Q: What is the target?

A: It is a NIPSNAP domain-containing protein from Gammaproteobacteria, possibly just one domain of it. The binder is a nanobody of 123 residues. Every structure and outcome here comes from a computed prediction, with no laboratory measurement behind it.

Q: The target sequence is: MKQLRIYTLKDKNTAETYFHHHWPKHLISLPKFGIFINNVYLGTDDQASQVIAIVTLPDGCDPHALNQEYMRSEEFKADMEGFDISGIIRVEEISLETTLF

The starting nanobody is: QVQLVESGGGLVQAGGSLRLSCAASGRTIEDYTVAWFRQAPGKEREFVAAVLVGGIPGYADSVKGRFTISRDNAKNTVFLQMNSLKPEDTAVYYCAAGNLDFGIGRRELYDYWGQGTQVTVSS

Predicted complex (target, then binder):
């Protein structure tokens, strides 16, 4: 199952830090939990405080339970070292049926 | 359902310390993000600190370096150690729990709330 995830950060600098410093670590840690990363984007203009990811979850999973398992992990804790978690204001998840190509 | 009871509030002089406790009953708290919010008279309830399911803490800018949140899942309890207290920390402190991943400062994401404990910091 594919999801679009929109992370809204408190400001542009926080979004840049999350995208450039912490998301590369997630590229290594998320696959260990069966989560494939299709792409990750940094927003621009009015969306400069947003990081956008497209991920593929294992078939038949409970996305919330899987995310909790990841968030309890030592991998996630290490990924977020030095990052102020309060700087992530909102995370929106949109289920995606298919791609055009 | 989760029931939350705060304790440890009181009157303290500026520069002093207090430790708040949030004891949970019903379901285990280990599956929830737990936060402290506070409300001063005439103000909206504001975020203070939260601890994620995995134990990662987050803090409001106004309390960073002075407050420490921690969880003890074996005791089904979350603590807020408040050091270097200032008169502007005077408020009713509320414990809250919710099934959330992020957005820890957004009070609408928390489903369970305690009744609050008063903290008064005198100059």
């Amino acid at each position: 199952m594919k999801q679009l995830r929109i992370y809204t950060l408190k400001d542009k600098n926080t979004a840049e830090t999350y995208f450039h410093h912490h998301w590369p670590k997630h590229l290594i840690s998320l696959p260990k939990f069966g989560i494939f990363i299709n792409n990750v984007y940094l927003g621009t203009d009015d969306q400069a405080s947003q990081v956008i990811a497209i991920v593929t979850l294992p078939d038949g999973c409970d996305p919330h339970a899987l995310n909790q398992e990841y968030m309890r992990s030592e991998e996630f804790k290490a990924d977020m070292e030095g990052f102020d978690i309060s700087g992530i204001i909102r995370v929106e998840e949109i289920s995606l049926e298919t791609t055009l190509f | 359902q989760v029931q939350l009871v705060e304790s440890g509030g009181g009157l303290v002089q500026a520069g002093g310390s207090l430790r708040l406790s949030c004891a949970a009953s019903g379901r285990t708290i280990e599956d929830y993000t737990v936060a402290w919010f506070r409300q001063a008279p005439g103000k909206e309830r504001e975020f203070v600190a939260a601890v994620l399911v995995g134990g990662i803490p987050g803090y409001a800018d106004s309390v960073k370096g002075r407050f420490t949140i921690s969880r003890d899942n074996a005791k089904n309890t979350v603590f807020l150690q408040m050091n270097s207290l200032k008169p502007e920390d005077t408020a009713v402190y509320y414990c809250a729990a919710g099934n959330l991943d992020f957005g820890i400062g957004r009070r609408e994401l928390y489903d369970y709330w305690g009744q609050g404990t008063q903290v008064t910091v005198s100059s």

Where is the site?

A: On the target, it spans helical residues including Gln68, Met71, Arg72, Phe76, Lys77, Ile85 and Ser86, loop residues including Lys10, Asp84 and Ile88, and a strand from Ile89 to Val91. Numbering runs sequentially along each chain, without an antibody scheme. Each candidate carries swaps in the nanobody and is compared with the reference, the best design so far.

Q: What do Ile56→Asp in CDR2 and Arg106→Glu in CDR3 do?

A: They bring a large predicted loss. Ile56 packs against the target's Phe76, Lys77 and Ile85, while Asp only grazes the first two. Glu106 removes a like-charge pairing with the target's Arg90 but forms no salt bridge. A charge probably suits the greasy patch at 56 poorly, though the swaps are not separated.

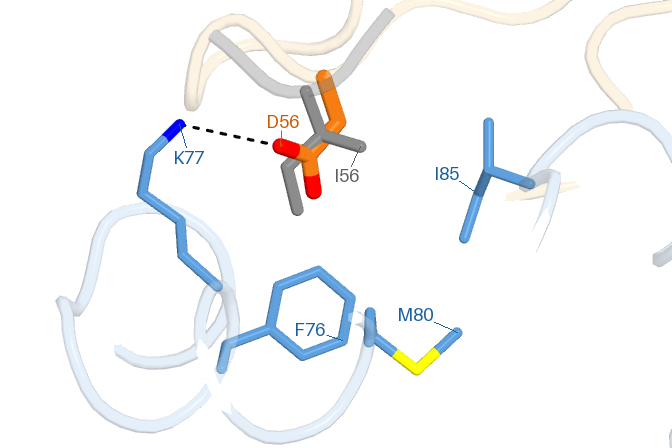
Ile56→Asp beside Phe76, Lys77, Met80 and Ile85, with the old side chain gray, the new one orange and target residues blue. Throughout, dashed lines are the polar contacts of just the one model drawn; a bond that most other predictions lack is treated as absent in the text.

Q: How about Pro57→Gln in CDR2 with Phe102→Pro in CDR3?

A: The predicted loss is large, and the nanobody has no reliable placement. Pro57 only brushes the target's Ile85, whereas Phe102 nestles among its Phe76, Ile85, Ile88 and Val91. Losing that ring is the likelier cause.

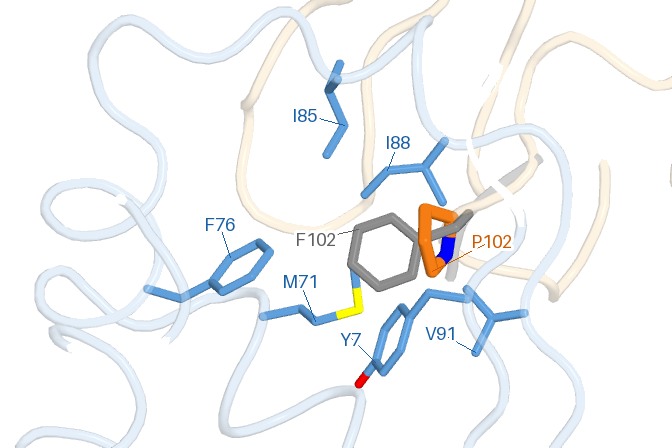
Phe102→Pro among the target's Phe76, Ile85, Ile88 and Val91.

Q: And Pro57→Thr with Asp101→Phe in CDR3?

A: This is a predicted gain, and it becomes the reference. Thr57 has the backbone NH that proline lacks, and forms a backbone hydrogen bond with the target's Ile85. Asp101 hydrogen-bonds to the target's Asn67 and touches Met71, but lies near negative Glu93; Phe instead lies against Gln68, Met71 and Arg72. The nanobody's Asp31, Phe47 and Tyr59 also add contacts. Either swap could be responsible.

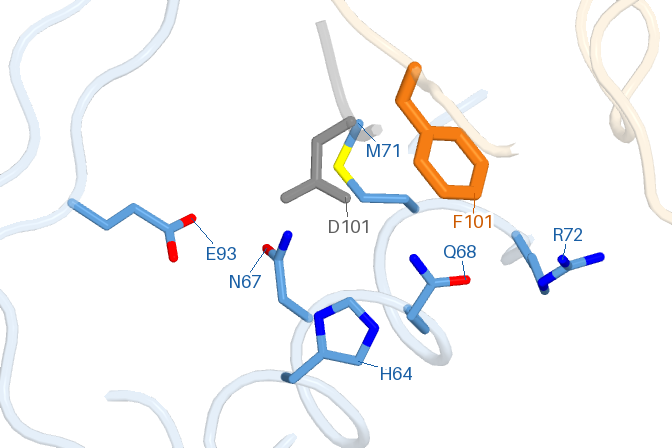
Asp101→Phe near the target's Asn67, Gln68, Met71, Arg72 and Glu93.

Q: What happens with Phe101→Ile?

A: A large loss is predicted. Of the ring's three target partners, Ile keeps only Met71, and contacts from the nanobody's Asp31, Phe47 and Thr57 disappear too. Being hydrophobic seems insufficient here without the ring's reach.

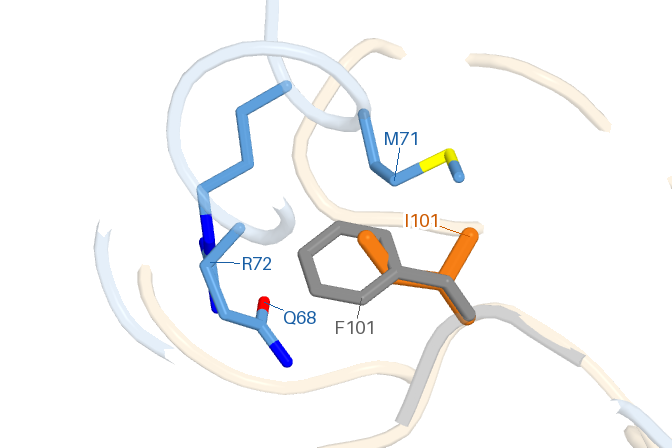
Phe101→Ile with the target's Gln68, Met71 and Arg72.

Q: What about Gly54→Leu in CDR2 with Phe102→Pro?

A: The pair gives a large predicted loss. Leu54 keeps the backbone hydrogen bond to the target's Lys77 and adds packing along that helix. But Pro102 retains only Val91 from the target's hydrophobic cluster, and the nanobody's Phe101 slips off Arg72. Pro102 is shared with an earlier large loss, making it the main suspect.

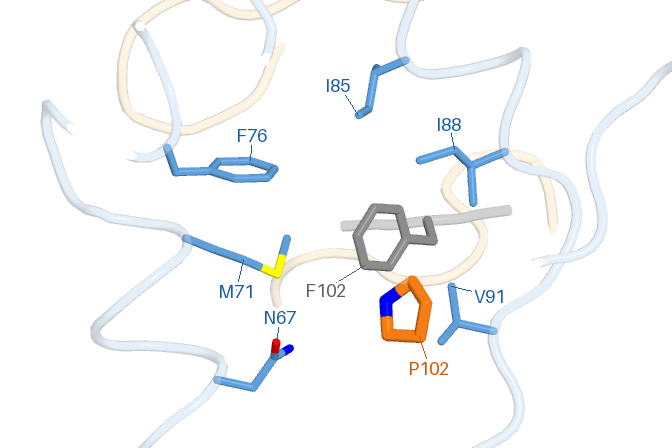
Phe102→Pro facing the target's Met71, Phe76, Ile85, Ile88 and Val91.

Q: How do Leu52→Glu and Thr57→Ser, both in CDR2, fare?

A: They come out as a predicted loss. Ser57 preserves the backbone bond to the target's Ile85, but Glu52 gives up leucine's packing on that residue and just skims Met71. The nanobody's Asp31 and Gly54 lose backbone bonds as well. The charge at 52 looks the more likely problem.

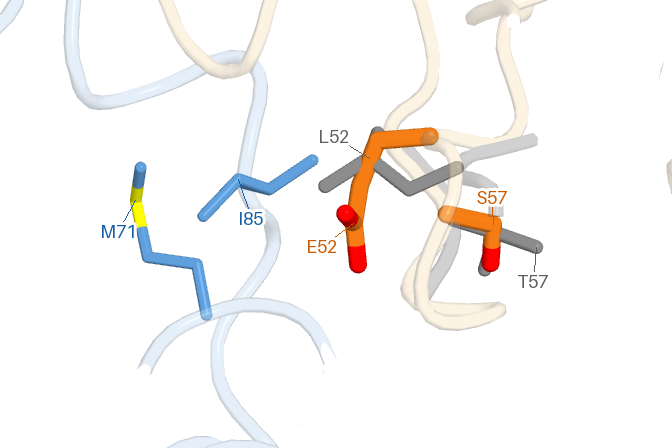
Thr57→Ser and Leu52→Glu near the target's Met71 and Ile85.

Q: What does Gly58→Tyr in CDR2 do?

A: It produces a large predicted loss, with no dependable binding pose. Gly58 lightly touches the target's Asp84, Ile85 and Ser86, between two nanobody residues that hydrogen-bond to that stretch. There is probably no room for a ring.

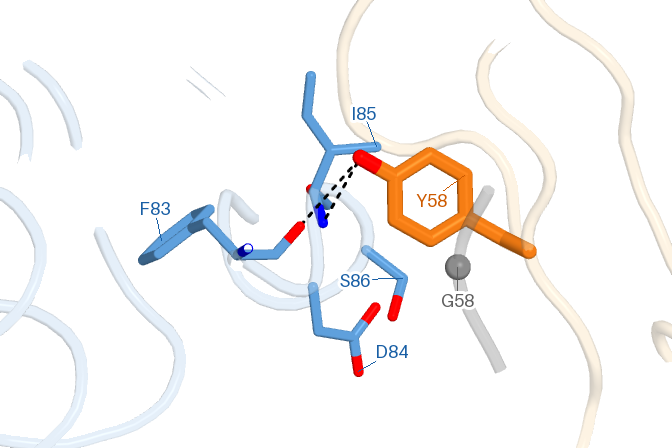
Gly58→Tyr by the target's Phe83, Asp84, Ile85 and Ser86.

Q: And Asp31→Glu in CDR1 with Gly58→Thr?

A: The prediction is a large loss. Glu31 hardly reaches the target's Arg72, which Asp holds by a salt bridge and a backbone bond. Thr58 hydrogen-bonds to the target's Asp84 and Ser86, yet the nanobody's Phe47, Thr57 and Tyr59 lose contacts with that same stretch. The new side chain may displace more than it adds, though Glu31 could contribute.

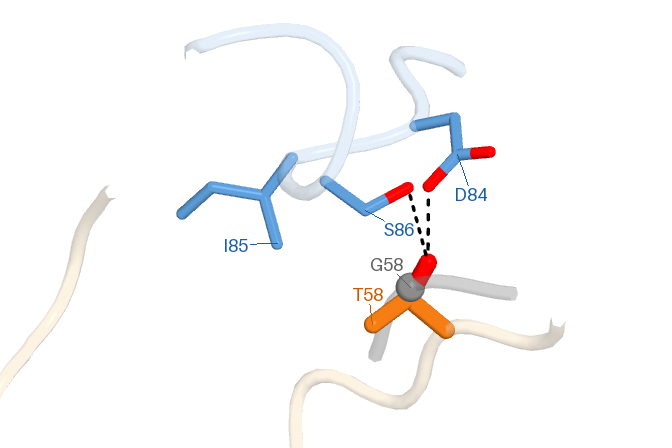
Gly58→Thr against the target's Asp84, Ile85 and Ser86.

Q: What comes of Phe101→Leu with Phe102→Trp?

A: A predicted loss follows. Leu101 trades the target's Arg72 for His64 and Asn67, while Trp102 keeps the cluster and also reaches the target's Tyr7. The nanobody's Asp31 moves its backbone bond from Arg72 to Gln68, and its Phe47 and Gly54 lose contacts. The fit seems to shift, with neither swap isolated.

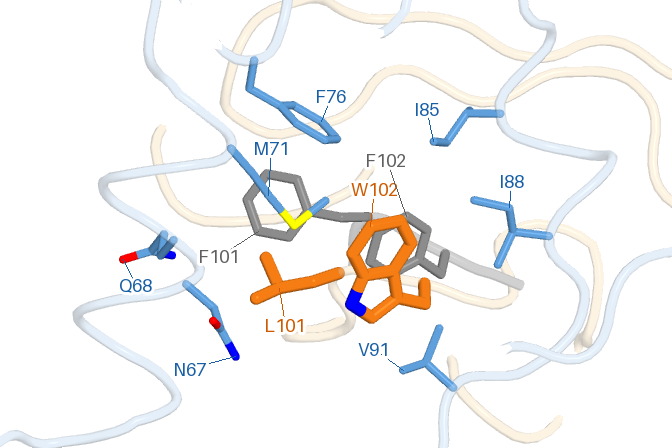
Phe102→Trp and Phe101→Leu with the target's Gln68, Met71, Phe76, Ile85 and Ile88.

Q: How does Asn99→Arg in CDR3 turn out?

A: It registers as a predicted loss. Asn99 is only marginally in touch with the target's Gln68 and Arg72, and Arg finds no stable partner. Contacts from the nanobody's Asp31, Phe47 and Thr57 also go. Repulsion from Arg72 is possible, but the contacts do not establish a cause.

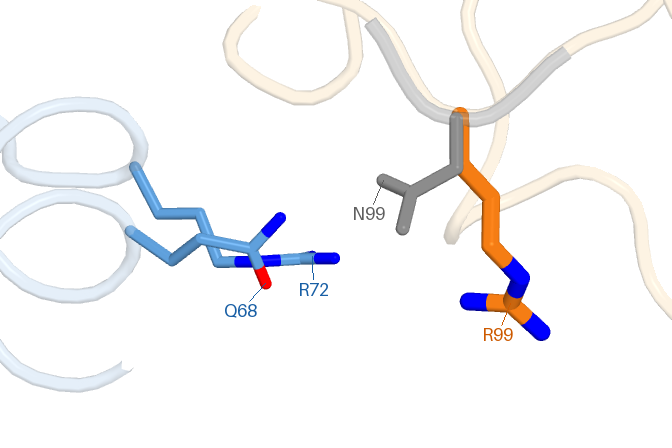
Asn99→Arg near the target's Gln68 and Arg72.

Q: What about Ile56→Tyr with Gly58→Tyr?

A: Together they give a large predicted loss and an uncertain pose. Ile56's packing on the target's Phe76, Lys77 and Ile85 can no longer be placed. Tyr58 has this effect alone, so little can be inferred about Tyr56.

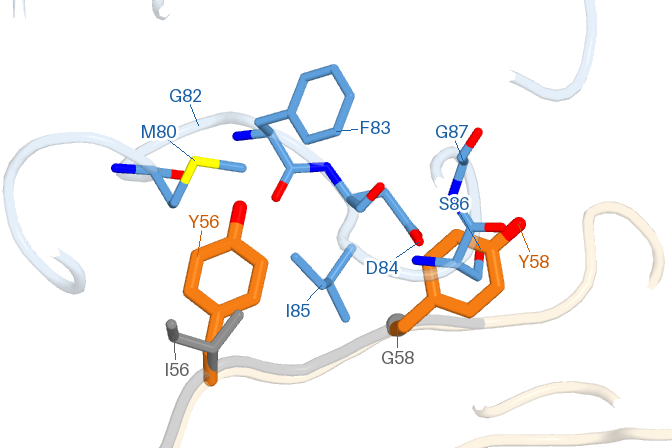
Ile56→Tyr and Gly58→Tyr, laid onto the earlier design's pose, beside the target's Met80, Asp84, Ile85 and Ser86.

Q: And Gly58→Ala with Ile104→Pro in CDR3?

A: Here the predicted loss is large, without a trustworthy pose. Both original residues face the target's Ile85 and Ser86. Even a methyl group might crowd position 58, or proline might distort CDR3 right after the nanobody's Gly103, which bonds to the target's backbone.

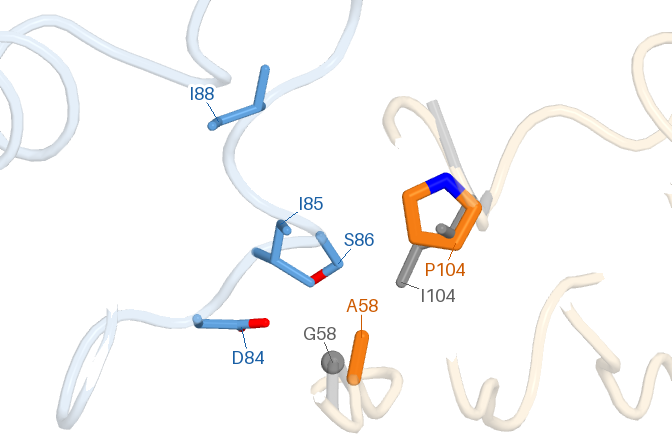
Ile104→Pro and Gly58→Ala around the target's Asp84, Ile85, Ser86 and Ile88.

Q: What does Gly54→Ile do?

A: It yields a predicted gain and is carried forward as the reference. Ile keeps the backbone bond to the target's Lys77 and adds packing on Arg72 and Lys77, whose long carbon stems can support a hydrophobic neighbor. That apparently outweighs losing the salt bridge from the nanobody's Asp31 to Arg72. It also strengthens the case against Pro102 in the Leu54 candidate.

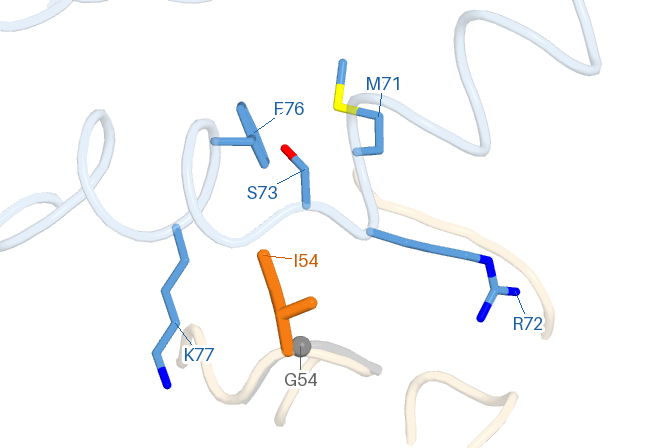
Gly54→Ile alongside the target's Arg72, Phe76 and Lys77.

Q: How about Ile104→Phe?

A: The outcome is a large predicted loss, and the complex has no well-defined arrangement. Ile104 rests on the target's Ile85 and Ser86, where an aromatic ring is probably too bulky.

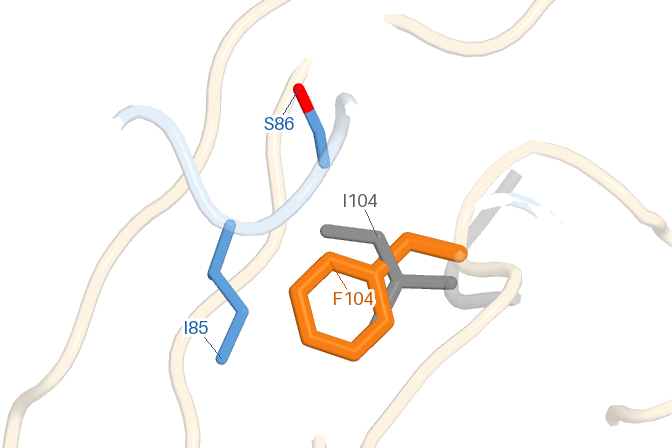
Ile104→Phe at the target's Ile85 and Ser86.

Q: What of Val53→Tyr in CDR2 with Gly58→Met?

A: These add up to a large predicted loss, with the placement unresolved. Val53 makes only glancing contact with the target's Arg72, as Gly58 does with Asp84 through Ser86. Crowding at 58 would fit the other swaps there, but Tyr53 may share the blame.

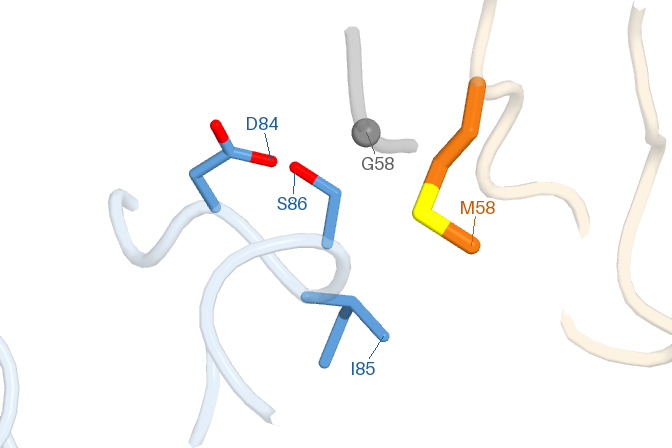
Gly58→Met next to the target's Asp84, Ile85 and Ser86.

Q: And Ile104→Val with Gly105→Asn, both in CDR3?

A: A gain is predicted, making this the new reference. The smaller Val still packs on the target's Ile85 and Ser86, and Asn105 brushes its Ile89 where glycine has no lasting contact. An easier fit or a firmer loop is plausible, but such small contact changes cannot say which swap helps.

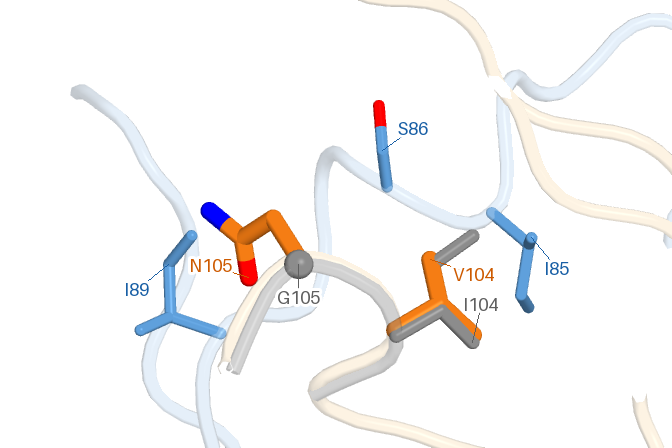
Ile104→Val and Gly105→Asn with the target's Ile85, Ser86 and Ile89.

Q: What happens with Ile29→Phe in CDR1 and Val104→Ile?

A: They amount to a predicted loss, which the contacts leave unexplained. Neither residue at 29 steadily touches the target, and both at 104 pack on its Ile85 and Ser86. Valine may fit better, or Phe29 may disturb its own loop.

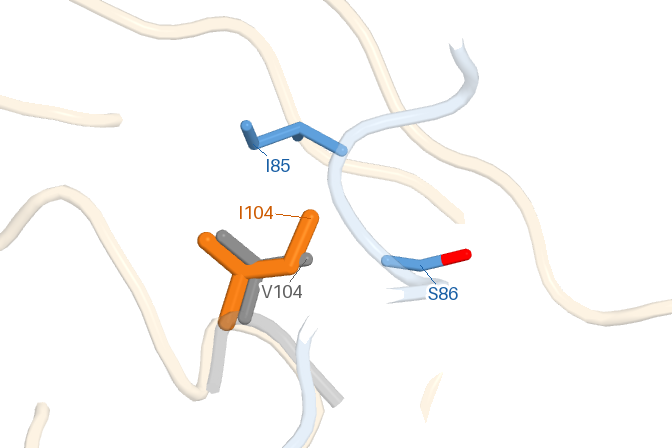
Val104→Ile by the target's Ile85 and Ser86.

Q: What about Gly103→Phe in CDR3?

A: That swap carries a large predicted loss. The ring lies along the target's Ile89, Arg90 and Val91, but glycine's backbone bond with Ile88 is gone, and the nanobody's Phe102 loses the target's Phe76. Glycine probably permits a close approach that the added packing cannot replace.

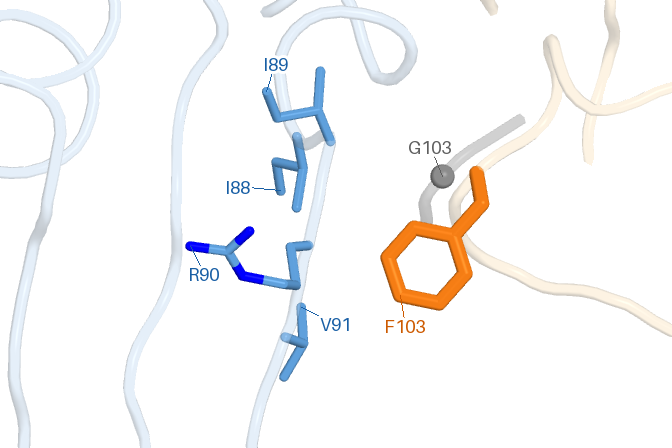
Gly103→Phe near the target's Ile88, Ile89, Arg90 and Val91.

Q: Which design is best overall?

A: The one with Gly54→Ile, Pro57→Thr, Asp101→Phe, Ile104→Val and Gly105→Asn. It shows a large predicted gain over the start, and its interface is modelled with confidence.

Its sequence is: QVQLVESGGGLVQAGGSLRLSCAASGRTIEDYTVAWFRQAPGKEREFVAAVLVIGITGYADSVKGRFTISRDNAKNTVFLQMNSLKPEDTAVYYCAAGNLFFGVNRRELYDYWGQGTQVTVSS

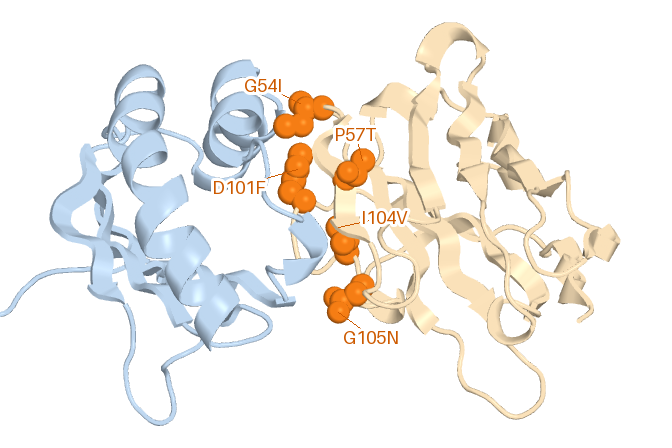
The final complex, with the target pale blue, the nanobody pale orange and side chains that differ from the start as orange spheres.

Q: What does this target want from a binder?

A: The predictions favor hydrophobic packing held in register by backbone hydrogen bonds. The nanobody's Phe102 sits among the target's Met71, Phe76, Ile85, Ile88 and Val91, while its Phe101 covers Gln68, Met71 and Arg72. Aliphatic side chains suit positions 52, 54 and 56, against the target's Ile85, Arg72, Phe76 and Lys77, and a compact one suits 104.

Backbone bonds link the nanobody's Thr57, Tyr59 and Gly103 to the target's stretch from Asp84 to Ile88, and glycine is favored at 58 and 103, apparently to keep that approach close. At the rim, the nanobody's Asp61 and Lys64 form salt bridges with the target's Lys10 and Asp84, though no swap tests them.

The predictions disfavor bulk at 58, 103 and 104, Ile at 101 and Arg at 99. From paired swaps only, they also argue against proline at 102 and acids at 52 or 56. Above all, they disfavor new contacts that come at the cost of the backbone bonds along that stretch.